# Designing a minibinder around a phenylalanine of IscX

A phenylalanine sat in the middle of the modelled binding site on the bacterial FeS assembly protein IscX, its aromatic ring offering a broad nonpolar surface among charged and polar neighbours. An 82-residue minibinder directed at this site was altered one variant at a time, and each variant was compared with the baseline, meaning the best design up to that point. All structures and outcomes were computed rather than measured, with changes in binding inferred from how a model judged each predicted interface.

Target sequence: MELKWDQAEEIAEVLAENHPGLNPLQARFTDLRQWVIDLDEFGDEPSAASEGKLEAIQMAWHELYKENGGE

Starting binder sequence: SLEEELKELLEELKELLKQVAENDDYIDLIEKAKNNKDKIAAMKLKFIVDRAEMKGADPEITDKAKEVAIKIIEVLSKMEKQ

The two are predicted to dock like this:
Amino acid sequence: MELKWDQAEEIAEVLAENHPGLNPLQARFTDLRQWVIDLDEFGDEPSAASEGKLEAIQMAWHELYKENGGE
Amino acid sequence: SLEEELKELLEELKELLKQVAENDDYIDLIEKAKNNKDKIAAMKLKFIVDRAEMKGADPEITDKAKEVAIKIIEVLSKMEKQ
Repeated sequence: MELKWDQAEEIAEVLAENHPGLNPLQARFTDLRQWVIDLDEFGDEPSAASEGKLEAIQMAWHELYKENGGE
Repeated sequence: SLEEELKELLEELKELLKQVAENDDYIDLIEKAKNNKDKIAAMKLKFIVDRAEMKGADPEITDKAKEVAIKIIEVLSKMEKQ
């Protein structure tokens, strides 16, 4: 699967798997951006990250975090 | 009490955002989080801090503001469980 920036839910699933137990809200956006770029599955332009796309990814990841007993 | 803690945290966040936010849009979000216990408003406040950080605002202020915003979200979650 080749992940693009606008696939927030799919990206969030991989990030949650890679960072179990991490509250996504604690991540700096610069770290979040780099973690997405570094995913083996990632296949978009690194420079195409936007604040809105990072926000969508963090929100999707936070929903998964809450579903798994997080706050 | 969680209610008093929420009010104190929101006032602290408001003062920090005065220093780094580009406009006054956070004021309405502060009131929604306080009066309606609105977790979506609290998340949007956190995003305002994130955007300021990415635009190069003073990290001493934005790191503190992010810490405060996350505490607000945690307090609202605790209130929901009660």

The starting binder met the target through its third and fourth helices. From helix 3, F47, D50 and M54 surrounded the phenylalanine, target F29, while M43 and K46 lay against target L25 and R51 paired with target E51 and E55. From helix 4, D63 formed a salt bridge with target R28, and I70 rested on target L25 and Q26. All replacements below were made in the binder.

## 1. F47V + M54L

Both replacements fell in helix 3, where F47 had touched target F29, E55 and M59, and M54 had touched target F29 and L54. Predicted binding was sharply reduced, and the starting design remained the baseline.

The variant could not be placed reliably on the target, so its contacts were unknown. Valine is much smaller than phenylalanine, and leucine has less reach than methionine, so the pair probably left target F29 poorly covered. Their separate effects could not be told apart.

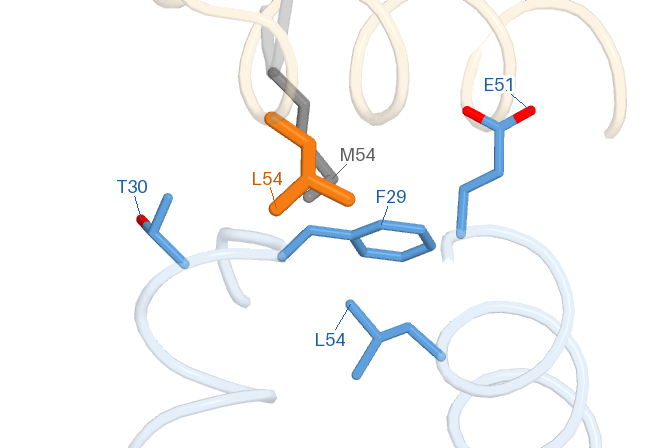
M54L with target F29, T30, E51 and L54, showing the old side chain in gray, the new one in orange and the target residues in blue. The close-ups each come from a single predicted structure, whose polar contacts are dashed; some don't hold up in repeat predictions, and the text doesn't count them.

## 2. K46F + K81R

K46, in helix 3, had leaned on target L25 and hydrogen-bonded to its backbone and to target Q58. K81, in helix 4, had made no lasting contact. The variant came out behind in the prediction and was dropped.

No dependable binding geometry emerged. K46F was the likelier cause, since a phenyl ring cannot donate the hydrogen bonds that a lysine amine does, but it was not tested alone.

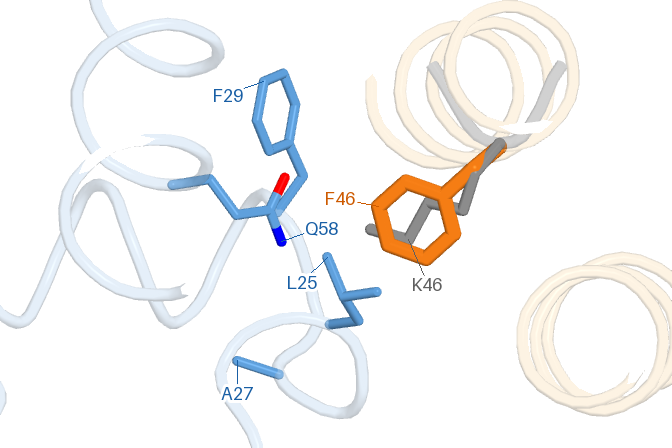
K46F shown with target L25, A27, F29 and Q58.

## 3. K55R

K55, in helix 3, had only grazed target E51. Its replacement by arginine was predicted to strengthen binding, and this variant became the baseline.

R55 formed a salt bridge with target E51. Both side chains are positive, so the gain probably came from geometry: arginine reaches slightly farther, and its flat guanidinium group pairs well with a carboxylate.

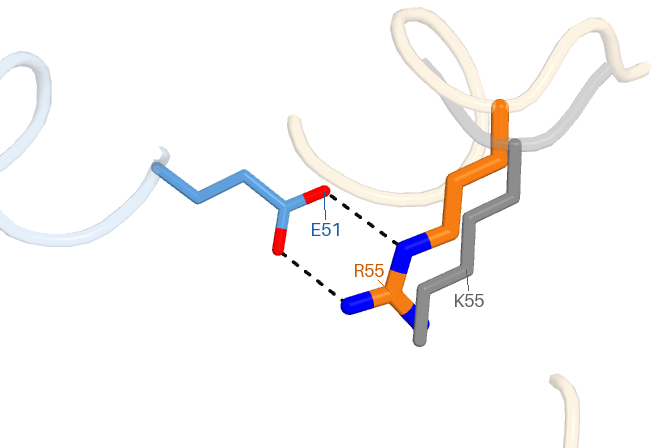
K55R shown with target E51.

## 4. F47W + T62V + K66M

F47 had lain against target F29, E55 and M59. In helix 4, T62 had lacked a regular partner, while K66 had hydrogen-bonded to the backbone of target A27. The combination was predicted to be advantageous, and all three replacements were carried forward.

W47 kept the old ring's contacts and added a hydrogen bond to target Q58, something an indole NH allows and phenylalanine does not. M66 settled against target R28, which V62 just brushed.

Neighbouring contacts shifted too. Binder K46 left target L25 and bonded to the backbone of target A27, binder D50 gained a hydrogen bond to the backbone of target F29, and binder E53 met target T30. Binder R51 lost its salt bridge to target E51. The tryptophan was a plausible source of the gain, but no single replacement could be credited.

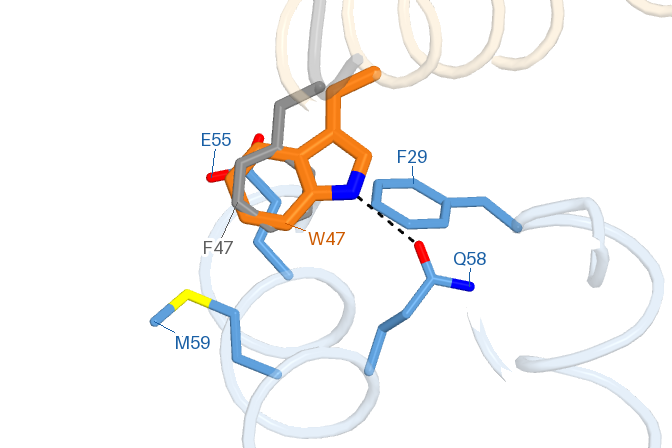
F47W shown with target F29, E55, Q58 and M59.

## 5. K37Y

K37 lay in a binder loop and had no persistent contact with the target. Tyrosine there was predicted to be roughly neutral, and the baseline kept its lysine.

Y37 also stayed clear of the target, which probably explained why losing a charge and adding a ring mattered so little.

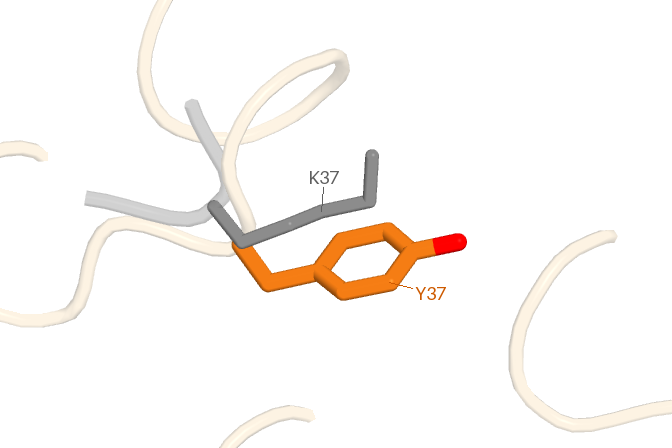
K37Y, with no target residue near enough to be drawn.

## 6. D50S

D50, in helix 3, had nestled against target F29 and hydrogen-bonded to its backbone. Serine was predicted to be severely damaging and was not kept.

The model no longer settled on a convincing complex. An aspartate carboxylate is a good acceptor for a backbone NH, and the shorter, uncharged serine may have been unable to take over that role.

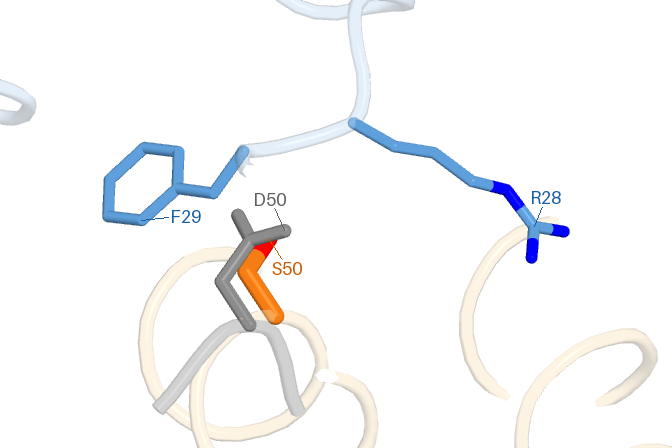
D50S shown with target R28 and F29.

## 7. I70E

In the baseline, I70 of helix 4 had rested against target Q26. Glutamate was predicted to weaken binding, so the baseline stood.

E70 still touched target Q26, but hydrogen bonds from binder K46 to target Q58 and from binder E74 to target Q26 disappeared. A new negative charge one helical turn from E74 may have disturbed these polar contacts, and a carboxylate is also costly to shield from water.

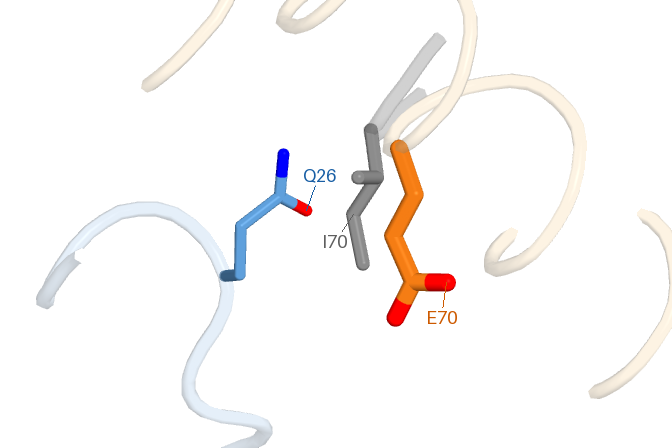
I70E shown with target Q26.

## 8. M43E

M43, in helix 3, had made a nonpolar contact with target L25. With glutamate in its place, predicted binding was reduced, and the variant was set aside.

E43 remained against target L25, so the partner was the same and only the chemistry differed. Leucine offers nothing to compensate a nearby charge, and the acidic character of the target as a whole may have added to the penalty.

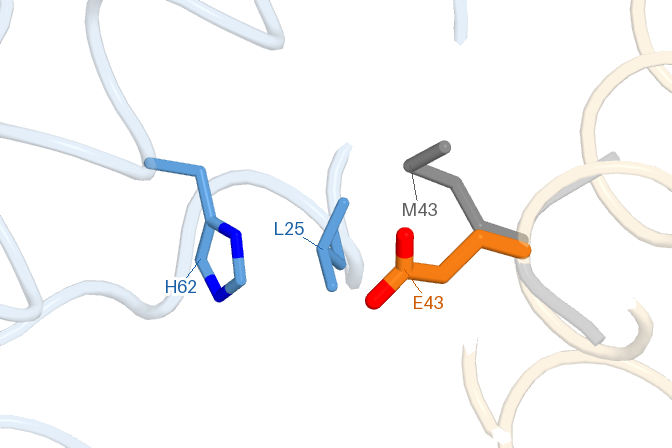
M43E shown with target L25 and H62.

## 9. E8R + I70L

E8, in helix 1, had not engaged the target, whereas I70 had touched target Q26. This pair came out ahead in the prediction, and both replacements entered the baseline.

R8 found no target partner, L70 kept the contact with target Q26, and binder E74 lost its hydrogen bond to that glutamine. These contacts did not explain the gain. Leucine suits a helix better than isoleucine, and E8R made the binder's charge more complementary to an acidic target, but neither possibility was isolated.

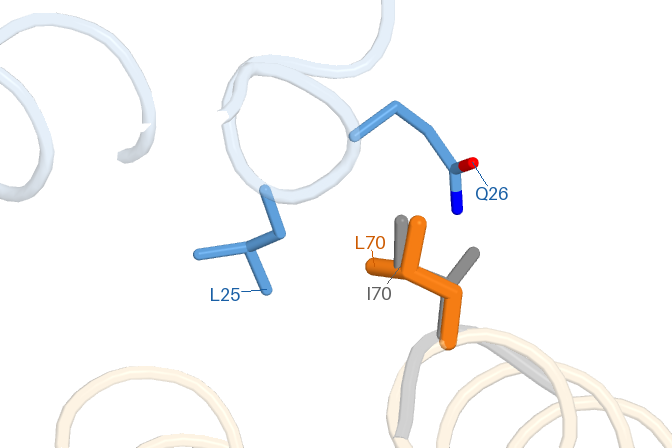
I70L shown with target L25 and Q26.

## 10. W47K + V62E + M66Q

W47 had covered target F29, E55 and M59 and hydrogen-bonded to target Q58. M66 had lain along target R28, with V62 at the fringe of that arginine. Together the replacements were predicted to be strongly deleterious, and none was retained.

The predicted arrangement was too uncertain to read. All three changes swapped largely nonpolar side chains for polar or charged ones. Loss of the indole beside target F29 was a likely contributor, echoing variant 1, although position 47 was not changed alone in either case.

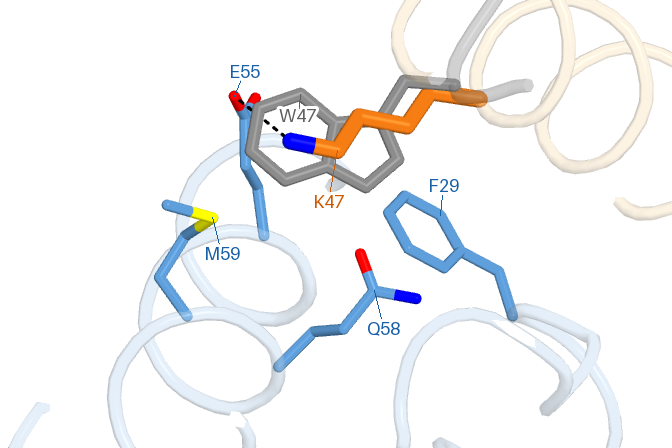
W47K shown with target F29, E55, Q58 and M59.

## 11. D50M

Binder D50, still lying against target F29 and bonded to its backbone, was replaced by methionine. The variant fell far behind in the prediction, and aspartate stayed.

No trustworthy placement was found. Methionine offers nonpolar surface but is a poor hydrogen-bond acceptor. Taken with the serine result, this suggested that neither a small polar group nor hydrophobic bulk could stand in for the aspartate.

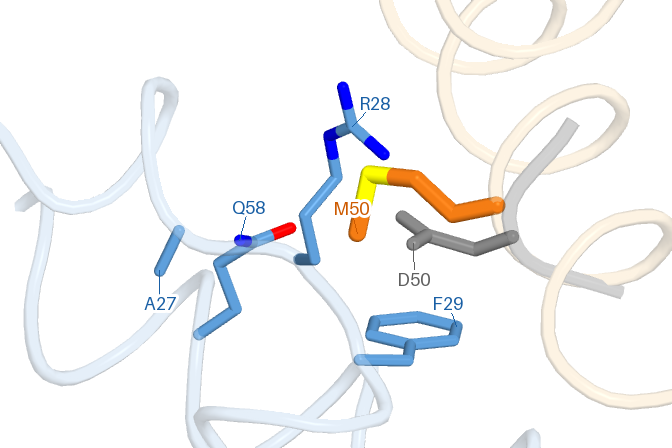
D50M shown with target A27, R28, F29 and Q58.

## 12. K46E + D63L

K46 had donated hydrogen bonds to target Q58 and the backbone of target A27, and D63 of helix 4 had formed a salt bridge with target R28. The pair was predicted to weaken binding greatly and was discarded.

The binder's position became uncertain, leaving only chemical inference. A glutamate carboxylate cannot replace lysine as a donor, and leucine cannot pair with arginine's charge. Either loss, or both, could have been responsible.

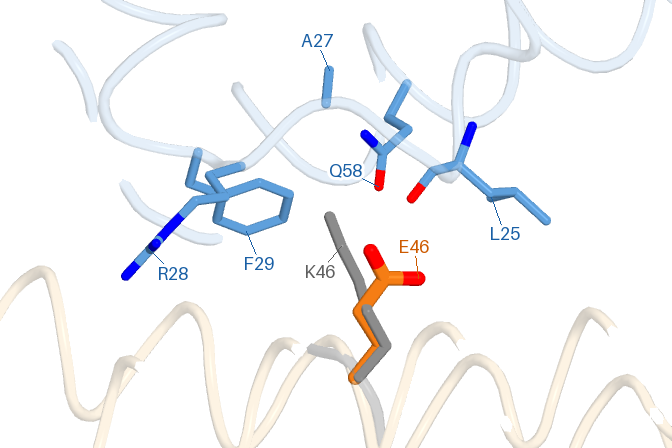
K46E, with the variant laid onto the earlier design's pose, shown with target L25, A27, R28, F29 and Q58.

## 13. D50E

This replacement kept the charge of binder D50, the partner of target F29 and its backbone, while lengthening the side chain by one methylene group. Predicted binding was greatly reduced, and the baseline was unchanged.

E50 preserved the backbone hydrogen bond and touched target R28 and F29, and binder I40 gained a contact with target M59. However, binder E53 parted from target T30, binder M54 from target F29, and binder R55 lost its salt bridge to target E51. Accommodating the longer side chain apparently shifted helix 3. All three replacements at position 50 were consistent with a need for a carboxylate at just aspartate's reach.

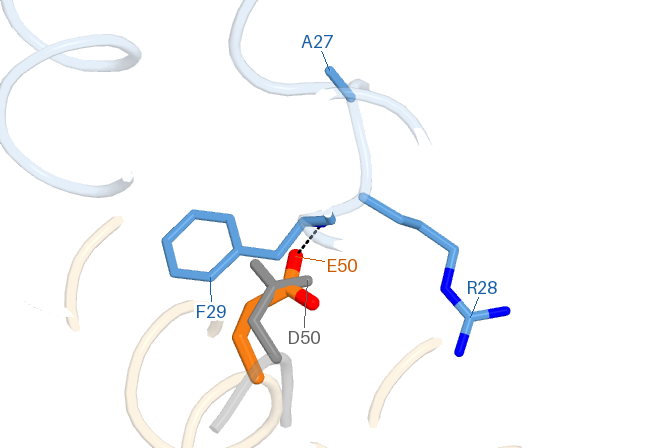
D50E shown with target A27, R28 and F29.

## 14. M66V

M66, in helix 4, had lain alongside target R28. Valine was predicted to be deleterious, so methionine was retained.

V66 still touched target R28. Binder K46 regained a hydrogen bond to the backbone of target L25 and binder L70 met that leucine, while binder M54 lost contact with target E51. New contacts thus did not guarantee a better prediction. The short, β-branched valine may have covered the arginine less fully or suited the helix less well.

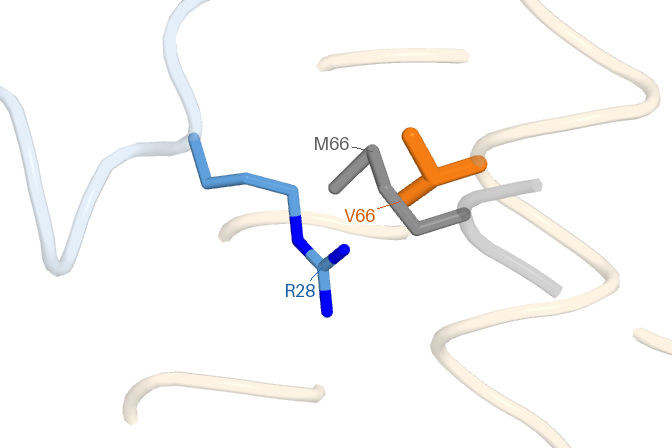
M66V shown with target R28.

## 15. M43I

Binder M43 had target L25 as its steady partner. With isoleucine in its place, predicted binding was improved, and the variant became the baseline.

I43 touched both L25 and M59 of the target. A compact, less flexible hydrophobic side chain probably fitted well between these nonpolar residues, a reading that also agreed with the setback from glutamate in variant 8.

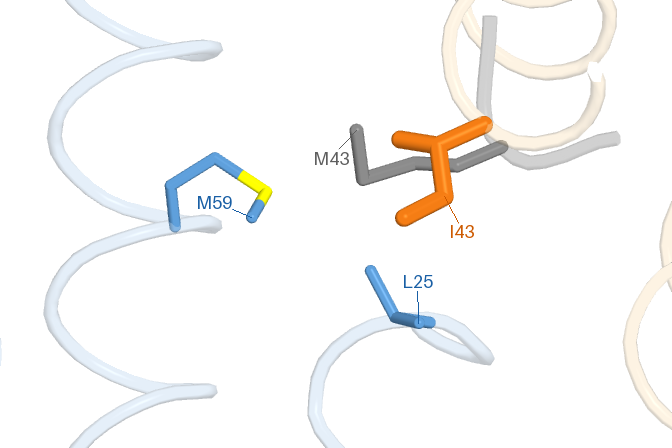
M43I shown with target L25 and M59.

## 16. V20I

V20, in helix 1, had made no sustained contact with the target. Isoleucine was predicted to be tolerated, with no clear gain, and was not adopted.

I20 likewise lay outside the interface, where a small increase in nonpolar bulk presumably had little bearing on the target.

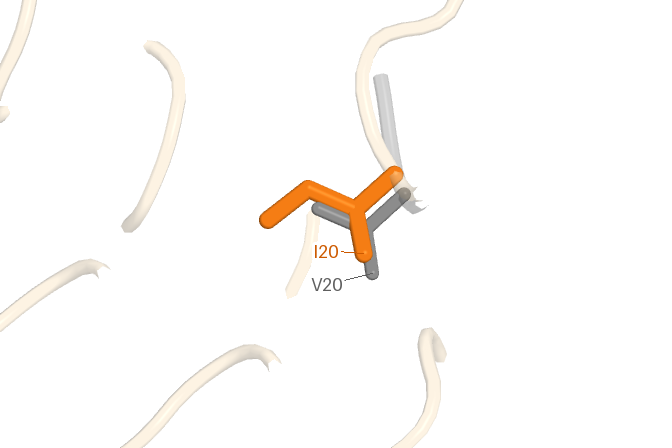
V20I, with no target residue close enough to appear.

## The final design and what the target wants

The best design overall was variant 15, which carried E8R + M43I + F47W + K55R + T62V + K66M + I70L. It came out far ahead of the start in the prediction, and its interface was modelled with confidence.

Final binder sequence: SLEEELKRLLEELKELLKQVAENDDYIDLIEKAKNNKDKIAAIKLKWIVDRAEMRGADPEIVDKAMEVALKIIEVLSKMEKQ

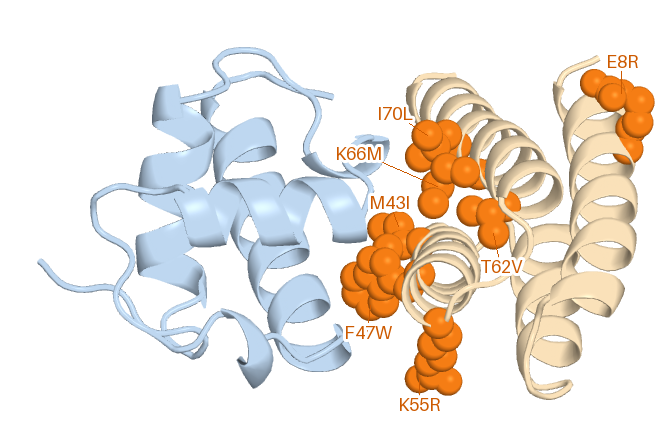
The whole final complex, with the target in pale blue, the binder in pale orange and the side chains that differ from the start as orange spheres.

The predictions favored a binder whose helix 3 enclosed target F29. Aspartate at position 50 was the clearest preference, lying against target R28 and F29 and bonding to the backbone of the latter. Beside it, the best design had a large aromatic side chain at 47, whose indole also bonded to target Q58, and methionine at 54 against target F29, E51 and L54. Lysine at 46 donated hydrogen bonds to target A27 and Q58. Support for these three positions came only from combined replacements, whereas single replacements favored isoleucine at 43, between target L25 and M59, and arginine at 55, opposite target E51.

Complementary charges ringed this centre. Binder R51 and K39 paired with target E55 and E71, respectively, and binder E53 and D63 paired with target R28, although none of these was tested alone. On helix 4, the predictions favored methionine over valine at 66, along target R28, and a nonpolar side chain at 70, against target Q26.

The predictions argued against replacing D50, even with glutamate, and against placing acidic side chains at 43 or 70. They also disfavored combinations that removed the aromatic ring at 47 or the lysine at 46, while single replacements away from the interface offered little.